# Reshaping a nanobody against a Sulfurospirillum DUF493 protein

The starting design is a 118-residue nanobody that sits against the strands, a helix and the N-terminal tail of a DUF493 domain-containing protein from an unclassified Sulfurospirillum. All structures and outcomes here come from computation, not from experiment.

Target sequence: MAISQELKLDYPCRWQYKAIVESGVDVHSLVVAILDEREFSLRPSKNSAQGKYESHTITVLVHSDDDRKTIFETLKKEEKIKFVL

Starting nanobody: QVQLQESGGGLVQAGGSLRLSCAASGSIFRSNDMGWYRQAPGKEREFVAAISRGGITIYADSVKGRFTISRDNAKNTVYLQMNSLKPEDTAVYYCAVITAGYRGSDYWGQGTQVTVSS

Modelled complex:
Amino acid sequence: MAISQELKLDYPCRWQYKAIVESGVDVHSLVVAILDEREFSLRPSKNSAQGKYESHTITVLVHSDDDRKTIFETLKKEEKIKFVL
Amino acid sequence: QVQLQESGGGLVQAGGSLRLSCAASGSIFRSNDMGWYRQAPGKEREFVAAISRGGITIYADSVKGRFTISRDNAKNTVYLQMNSLKPEDTAVYYCAVITAGYRGSDYWGQGTQVTVSS
Repeated sequence: MAISQELKLDYPCRWQYKAIVESGVDVHSLVVAILDEREFSLRPSKNSAQGKYESHTITVLVHSDDDRKTIFETLKKEEKIKFVL
Repeated sequence: QVQLQESGGGLVQAGGSLRLSCAASGSIFRSNDMGWYRQAPGKEREFVAAISRGGITIYADSVKGRFTISRDNAKNTVYLQMNSLKPEDTAVYYCAVITAGYRGSDYWGQGTQVTVSS
């Protein structure tokens, strides 16, 4: 029987999310609105998305499991972000 | 409780193919994006491929064109078809629910060993 294992991190740490959007979406404006006053970096990702999609890497300092997961879920809720890693 | 069961690993010659499967429990599979990661001895776990609920796929550059991720929502199963295998693909391959961003997940399987001989 296989079992799942939980991720353990030492906080604070810099964490990366990948946001997949349709081409032409202004990802910077979306991320500024989501992250508010947090410092982040944003750059195109080298990982390929198929078809009409683009991938962008968001790097941000996270302070706890809850913080990391909250950012992830907030990115997922954004209508124009079609897939978050 | 999330249960992930990988299968399909083994020993294969360079240039060969393997198909990995990951069966996931319950409604978590249907509500979530899924992915594959791998870890070679002495290295950090790295992203391989992911697939969204809606079928959007993304691949690491090192596997693009050789690996294909797919999902069968009726069977709560995600697959990784690995073609044109190279010795550098040797690793333990982990199925994951994508909950923690690019580099990680809160839920991992035990992994399945893939060994590619030259």

Numbering is sequential along each chain, with no antibody scheme. The binder's Asp33 in CDR1 and Ala50, Ser52, Ile56 and Ile58 in CDR2 gather around target Phe83. CDR3 runs past target Trp15 and Gln16 and reaches Lys69 on the helix, while binder Tyr107, Trp108 and Gln110 meet the tail. Each variant is built on the best design so far, the working design, and compared with it.

## D33Y/A50S

Binder Asp33 and Ala50 both rest against target Phe83. Changing them to tyrosine and serine leaves the predicted hold far looser, and the starting design stays. No reliable binding mode emerges, so I can only suspect that tyrosine crowds the ring or that serine is too polar beside it.

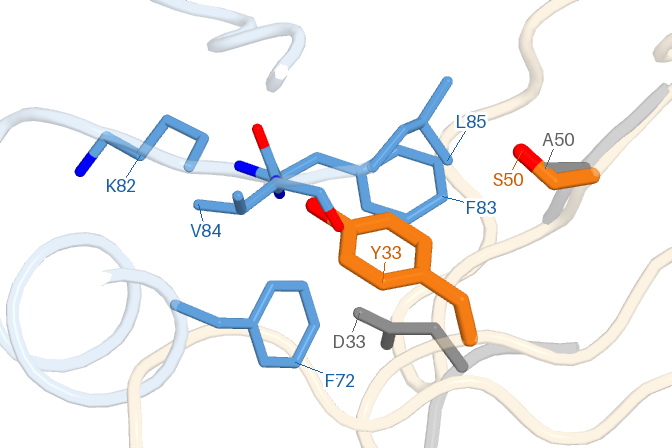
D33Y/A50S laid onto the earlier pose near target Phe83 and Leu85, with old side chains gray, new ones orange and target residues blue. Each close-up shows one of several predicted models, with close polar atoms joined by dashes; the text goes by what most predictions agree on, which may be fewer bonds.

## D33S/Y107T

This variant shortens binder Asp33, on target Phe83, and Tyr107, on target Ser4. The pair seems inconsequential for predicted binding and is not kept. Ser33 still meets the ring, which suggests the carboxylate is dispensable. Thr107 only grazes the tail, though new hydrogen bonds to target Ser48 and Met1 elsewhere may compensate.

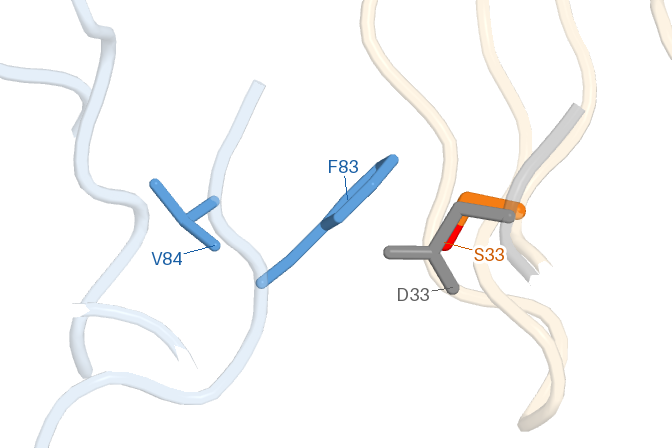
D33S beside target Phe83 and Val84.

## S52M/G101Y

Binder Ser52 lies against target Phe83, while Gly101 skims target Trp15, Gln16, Tyr17, Phe72 and Leu85. With both enlarged, the prediction is reduced binding, and the variant is dropped. It cannot be placed with confidence, but either site may lack room for the added bulk.

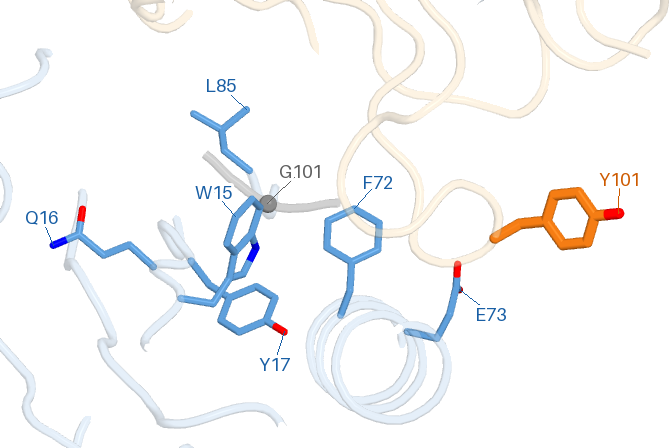
G101Y laid onto the earlier pose among target Trp15, Tyr17, Phe72 and Leu85.

## A50Y/R103Y

Tyrosines replace binder Ala50, against target Phe83, and Arg103, against target Trp15. They leave the modelled hold far looser and are discarded. Again there is no trustworthy pose. A ring may not fit where a methyl group already reaches Phe83, but the two effects cannot be separated.

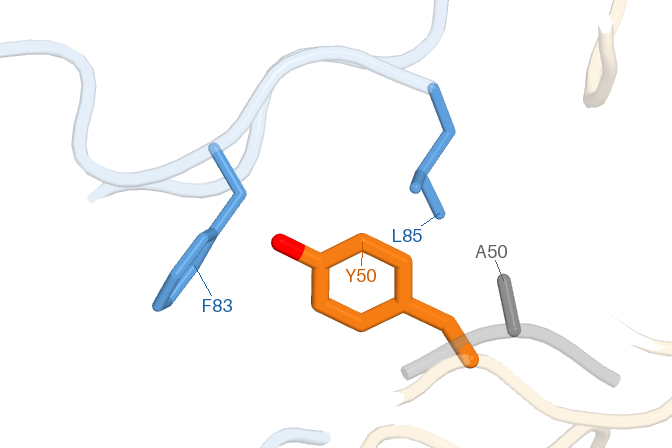
A50Y with target Phe83 and Leu85.

## I58V/Y102R

Binder Ile58 touches target Ile20, Asn47, Phe83 and Leu85. Binder Tyr102 leans on target Lys18 and Leu85 and makes backbone hydrogen bonds with Gln16 and Leu85. Valine and arginine here appear to make little difference to computed binding, so the working design stands. Val58 keeps every partner except Asn47, whereas Arg102 makes only glancing contact. The contacts do not explain why that loss costs so little.

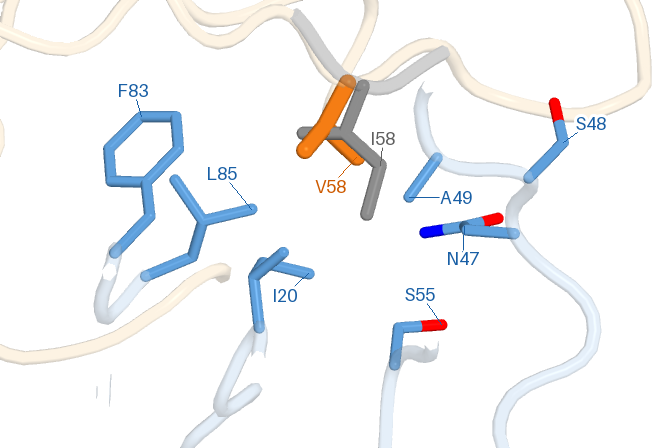
I58V near target Ile20, Asn47, Phe83 and Leu85.

## T99G/A100G

In CDR3, Thr99 just brushes target Phe72, and the Ala100 backbone hydrogen-bonds to target Trp15. Turning both into glycine is predicted to enhance binding greatly, and this becomes the working design.

Gly100 keeps the Trp15 bond and adds one to target Arg68. Binder Tyr102 now lies against target Gln16, and binder Asp106 and Lys64 bond to the target backbone at Leu7 and Asn47, respectively. Glycine allows backbone angles that other residues resist, so the loop probably settles closer, though neither substitution can claim the gain alone.

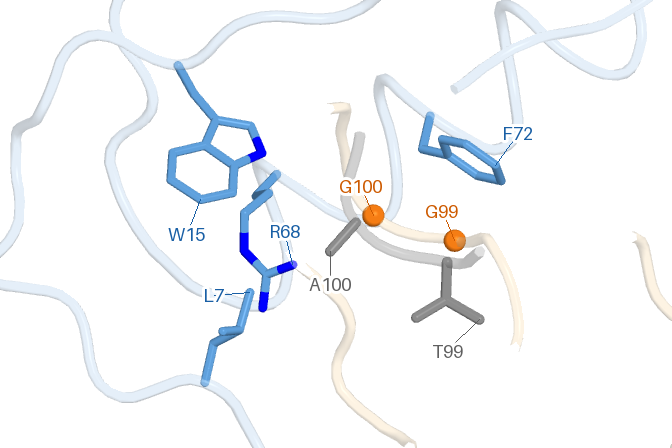
T99G/A100G with target Leu7, Trp15, Arg68 and Phe72.

## R103Y/D106M

Binder Arg103 covers target Trp15. Binder Asp106, although close to the like charge of target Glu6, forms salt bridges with Arg68 and Lys69 and bonds to the Leu7 backbone. Tyrosine and methionine leave the predicted grip far looser and are not adopted. Tyr103 finds no lasting partner, Met106 hardly reaches target Gln5, and the backbone pairing with target Gln16 goes. Removing the charge that faces the basic helix is a plausible part of the cost.

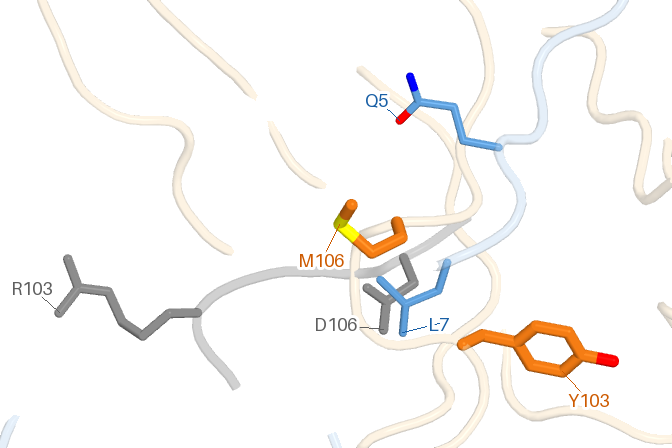
R103Y/D106M near target Gln5 and Leu7, with the old binder laid onto the new pose.

## Y102I/R103M

Binder Tyr102 pairs its backbone with target Gln16 and contacts that residue, Tyr17, Lys18 and Leu85, while Arg103 sits on target Trp15. Isoleucine and methionine seem favorable to predicted binding, and both join the working design.

These contacts all survive. Binder Leu4 gains target Ala2, Ile58 gains target Lys18, and target Arg68 trades its salt bridge with binder Asp106 for a bond to the Gly104 backbone. The two nonpolar side chains may seat the loop better along the strand, but their separate shares are unknown.

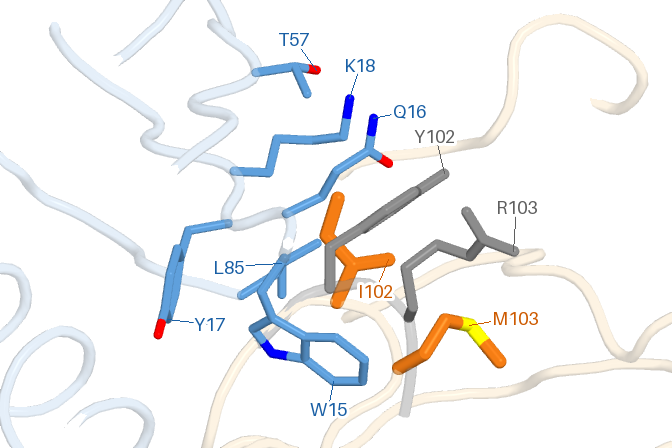
Y102I/R103M against target Trp15, Gln16, Tyr17, Lys18 and Leu85.

## I58F/G104N

Binder Ile58 now contacts target Lys18, Ile20 and Phe83, and the Gly104 backbone holds target Arg68. For phenylalanine and asparagine, the computed call is much weaker binding, so neither is kept. Phe58 spreads over target Lys18, Ile20, Ser55 and Leu85. Asn104 presses on target Leu7 and Trp15 without the Arg68 bond, and binder Ile98 leaves target Phe72, suggesting that CDR3 is disturbed.

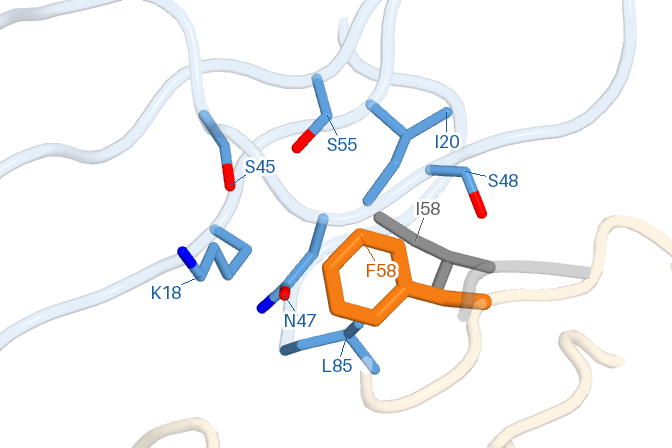
I58F among target Lys18, Ile20, Ser55 and Leu85.

## G99L

Binder Gly99 makes only faint contact with target Phe72. Leucine leaves the expected hold looser, so glycine stays. Leu99 does pack against the ring, but binder Ile102 loses target Tyr17. Filling this apparent gap probably compromises the fit further along the loop.

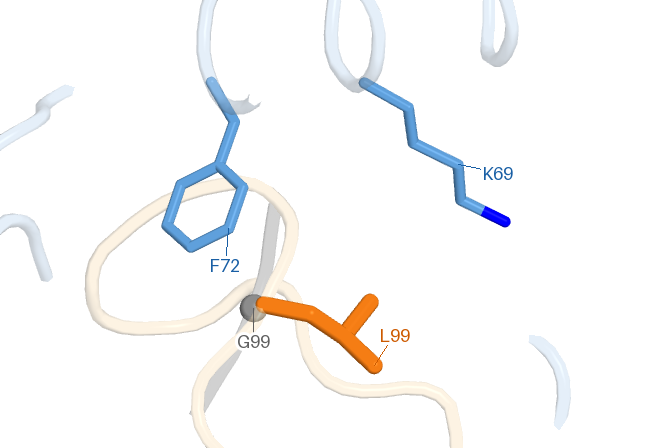
G99L beside target Lys69 and Phe72.

## G99V/Y107V

Valines replace binder Gly99, near target Phe72, and Tyr107, on target Ser4. The pair appears unfavorable to modelled binding and is set aside. Val99 meets Phe72, Val107 has no stable contact, and binder Ile102 loses its backbone bond to target Gln16. As with leucine, packing at 99 comes with a loss along the strand, although Val107 may contribute.

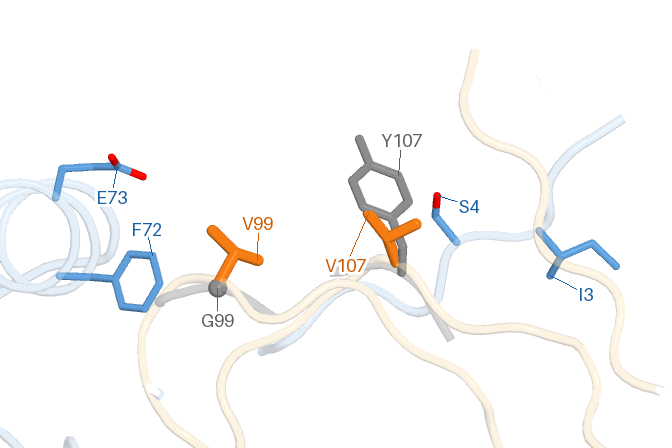
G99V/Y107V with target Ile3, Ser4 and Phe72.

## M103L/Y107T

Binder Met103 rests on target Trp15, and Tyr107 on target Ser4. Leucine and threonine are predicted to do essentially nothing to binding, and the working design is unchanged. Leu103 still covers the indole, apparently an adequate stand-in. Thr107 scarcely reaches Ser4 and contacts with target Ala2 and Ile3 lapse, so the tip of the tail may count for little.

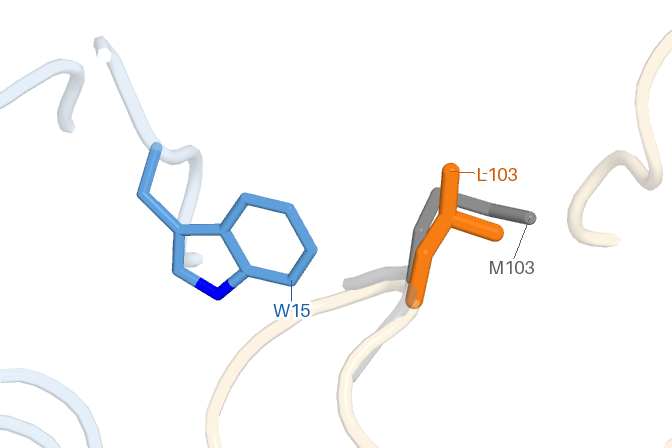
M103L against target Trp15.

## G100H

The backbone of binder Gly100 bonds to both target Trp15 and Arg68. Histidine leaves the computed hold far looser, and glycine is retained. His100 keeps the Arg68 bond and lies against target Lys69 and Phe72, but the Trp15 bond disappears, as does the packing of binder Ile98 on Phe72 and Ile102 on target Gln16. The ring likely wedges the loop out of position.

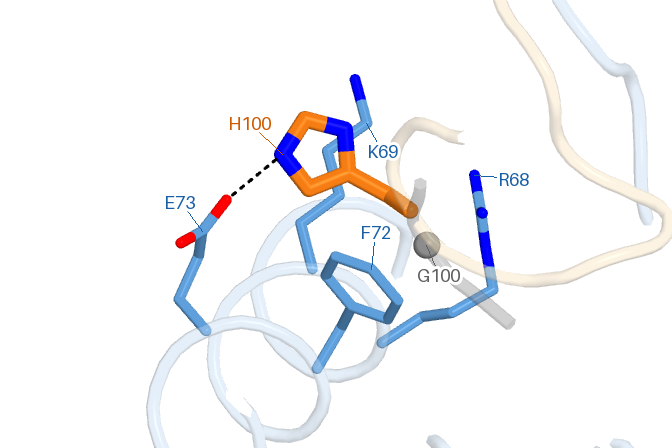
G100H beside target Arg68, Lys69 and Phe72.

## S52I/D106Y

Binder Ser52 adjoins target Phe83, while Asp106 bonds to the target backbone at Gln5 and Leu7 and pairs with Lys69. Isoleucine and tyrosine seem strongly unfavorable to predicted binding and are not carried forward. With no dependable pose to inspect, crowding at Phe83 and loss of the salt bridge are both only candidate explanations.

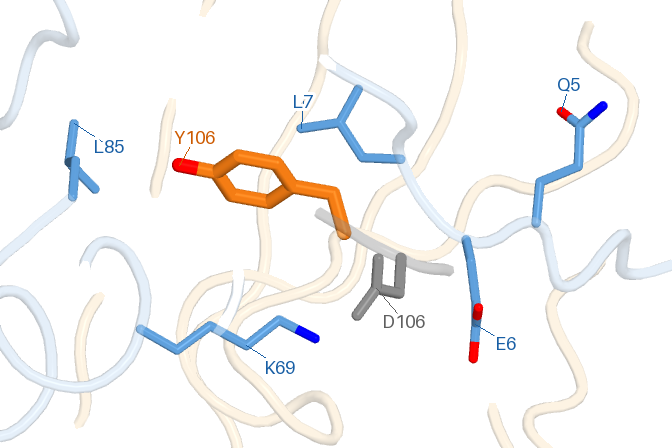
D106Y laid onto the earlier pose near target Gln5, Leu7 and Lys69.

## I51L/G104N

Binder Ile51 is at the fringe of target Phe83, and Gly104 bonds through its backbone to target Arg68. With leucine and asparagine, the prediction is sharply reduced binding, and the variant is dropped. Leu51 stays peripheral. Asn104 bonds to target Trp15 in place of Arg68, and CDR3 loses packing on target Phe72 and Tyr17. Both variants containing Asn104 fare badly, which casts suspicion on it without isolating it.

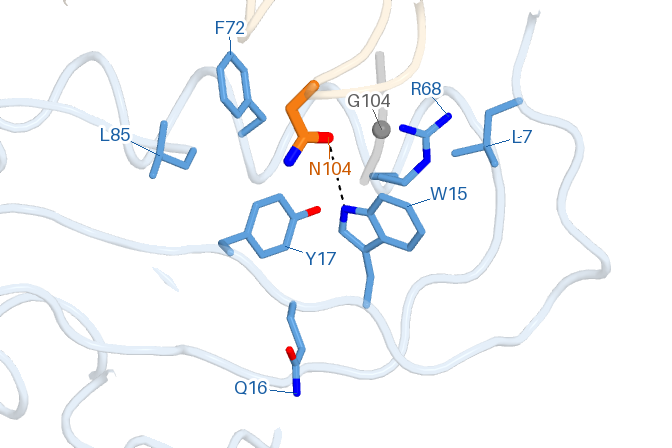
G104N among target Leu7, Trp15 and Arg68.

## D33E/S52V

Binder Asp33 and Ser52 both flank target Phe83. Modest enlargement to glutamate and valine leaves the predicted hold far looser, so the working design stands. Val52 still touches the ring, but Glu33 moves to target Leu85, binder Ala50 loses Phe83, and Ile56 loses target Lys82. The cradle around Phe83 appears to have little spare room.

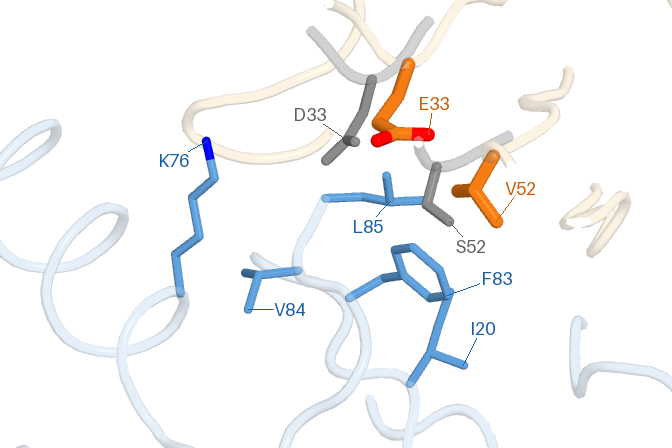
D33E/S52V around target Phe83, Val84 and Leu85.

## M103R/Y107F

Binder Met103, on target Trp15, reverts to arginine, and Tyr107, on target Ser4, loses its hydroxyl. This seems unfavorable to computed binding and is not kept. Both residues retain their partners, so the contacts offer no explanation. Since variants with threonine at 107 were tolerated, I lean toward the restored charge at 103 as the cause.

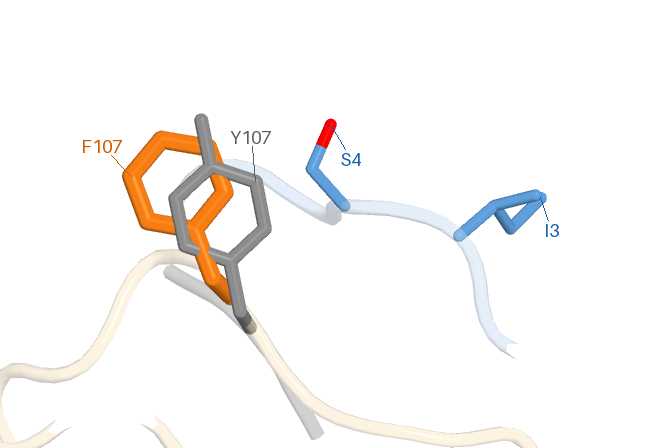
Y107F beside target Ile3 and Ser4.

## G101I/M103V

Binder Gly101 passes lightly over the target's Trp15 strand, Phe72 and Leu85, and Met103 covers Trp15. Two β-branched replacements are predicted to reduce binding greatly and are discarded. The binder shifts: Ile101 has no consistent contact, Val103 only grazes target Glu6 and Lys69, and Gly100 loses its bond to Trp15. The loop probably cannot fit this much bulk near its backbone.

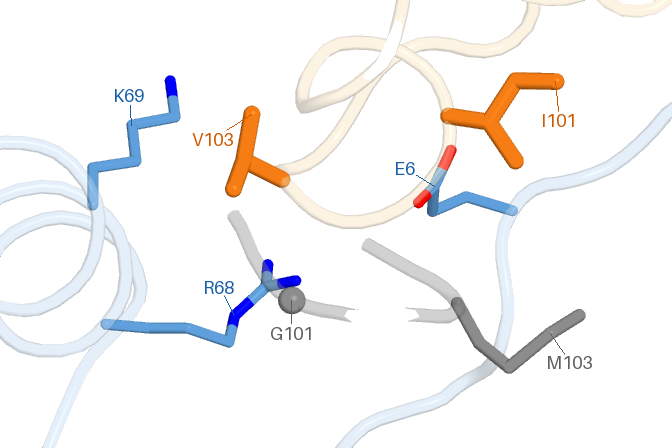
G101I/M103V near target Glu6, Arg68 and Lys69, with the old binder laid onto the new pose.

## I58N

Binder Ile58 lies against target Lys18, Ile20 and Phe83. Asparagine leaves the predicted hold tighter and enters the working design. Asn58 gives up Phe83 but stays on Ile20 and hydrogen-bonds to Lys18. At this edge of the hydrophobic patch, an amide probably suits the lysine's charged tip better than a hydrocarbon does.

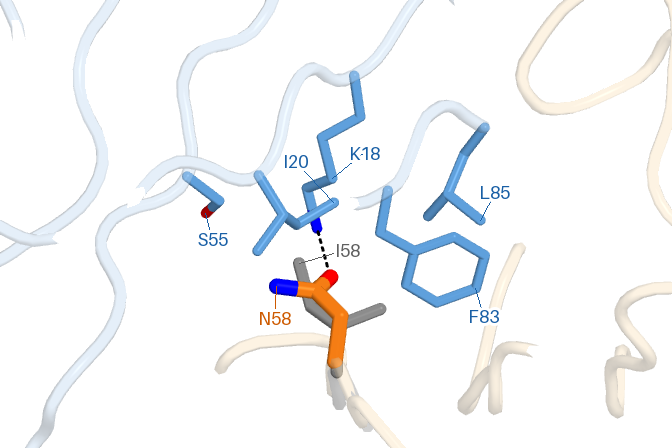
I58N with target Lys18, Ile20 and Phe83.

## The resulting design

The best design overall carries I58N/T99G/A100G/Y102I/R103M. Its predicted binding is far better than that of the start, and its interface is modelled with confidence.

Final nanobody: QVQLQESGGGLVQAGGSLRLSCAASGSIFRSNDMGWYRQAPGKEREFVAAISRGGITNYADSVKGRFTISRDNAKNTVYLQMNSLKPEDTAVYYCAVIGGGIMGSDYWGQGTQVTVSS

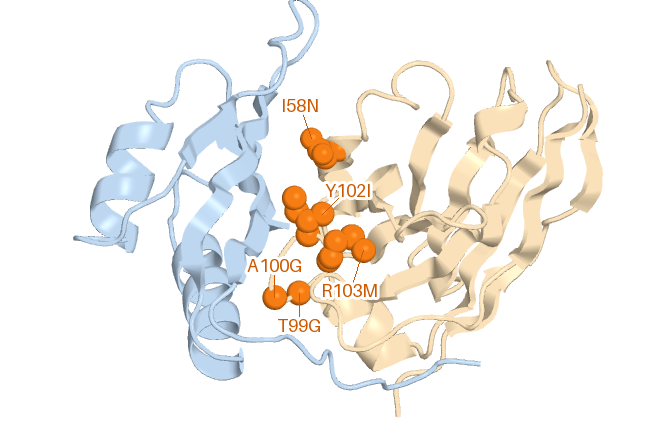
The whole final complex, with the target pale blue, the binder pale orange and side chains that differ from the start as orange spheres.

## What this target wants from a binder

The predictions favor a close-fitting cradle for target Phe83 and Leu85, with small binder residues at 33, 50 and 52 and hydrophobic support from Phe47, Ile56 and Ile98. Every variant that enlarges one of those small residues does worse, though each carries two substitutions. At binder position 58, they favor asparagine, a polar partner for target Lys18.

In CDR3 they favor glycines at 99, 100, 101 and 104, apparently so that the backbone can reach target Trp15, Gln16 and Arg68. Isoleucine at 102 works together with methionine at 103, and leucine also seems acceptable over Trp15. Aspartate at 106 is best kept opposite target Lys69, while position 107, on the tail, looks more forgiving.

The main thing the predictions disfavor is bulk added to the glycine-rich loop. Side chains at binder positions 99 and 100 can gain contact with target Phe72 and still lower expected binding, probably because they spoil the loop's fit along the strand.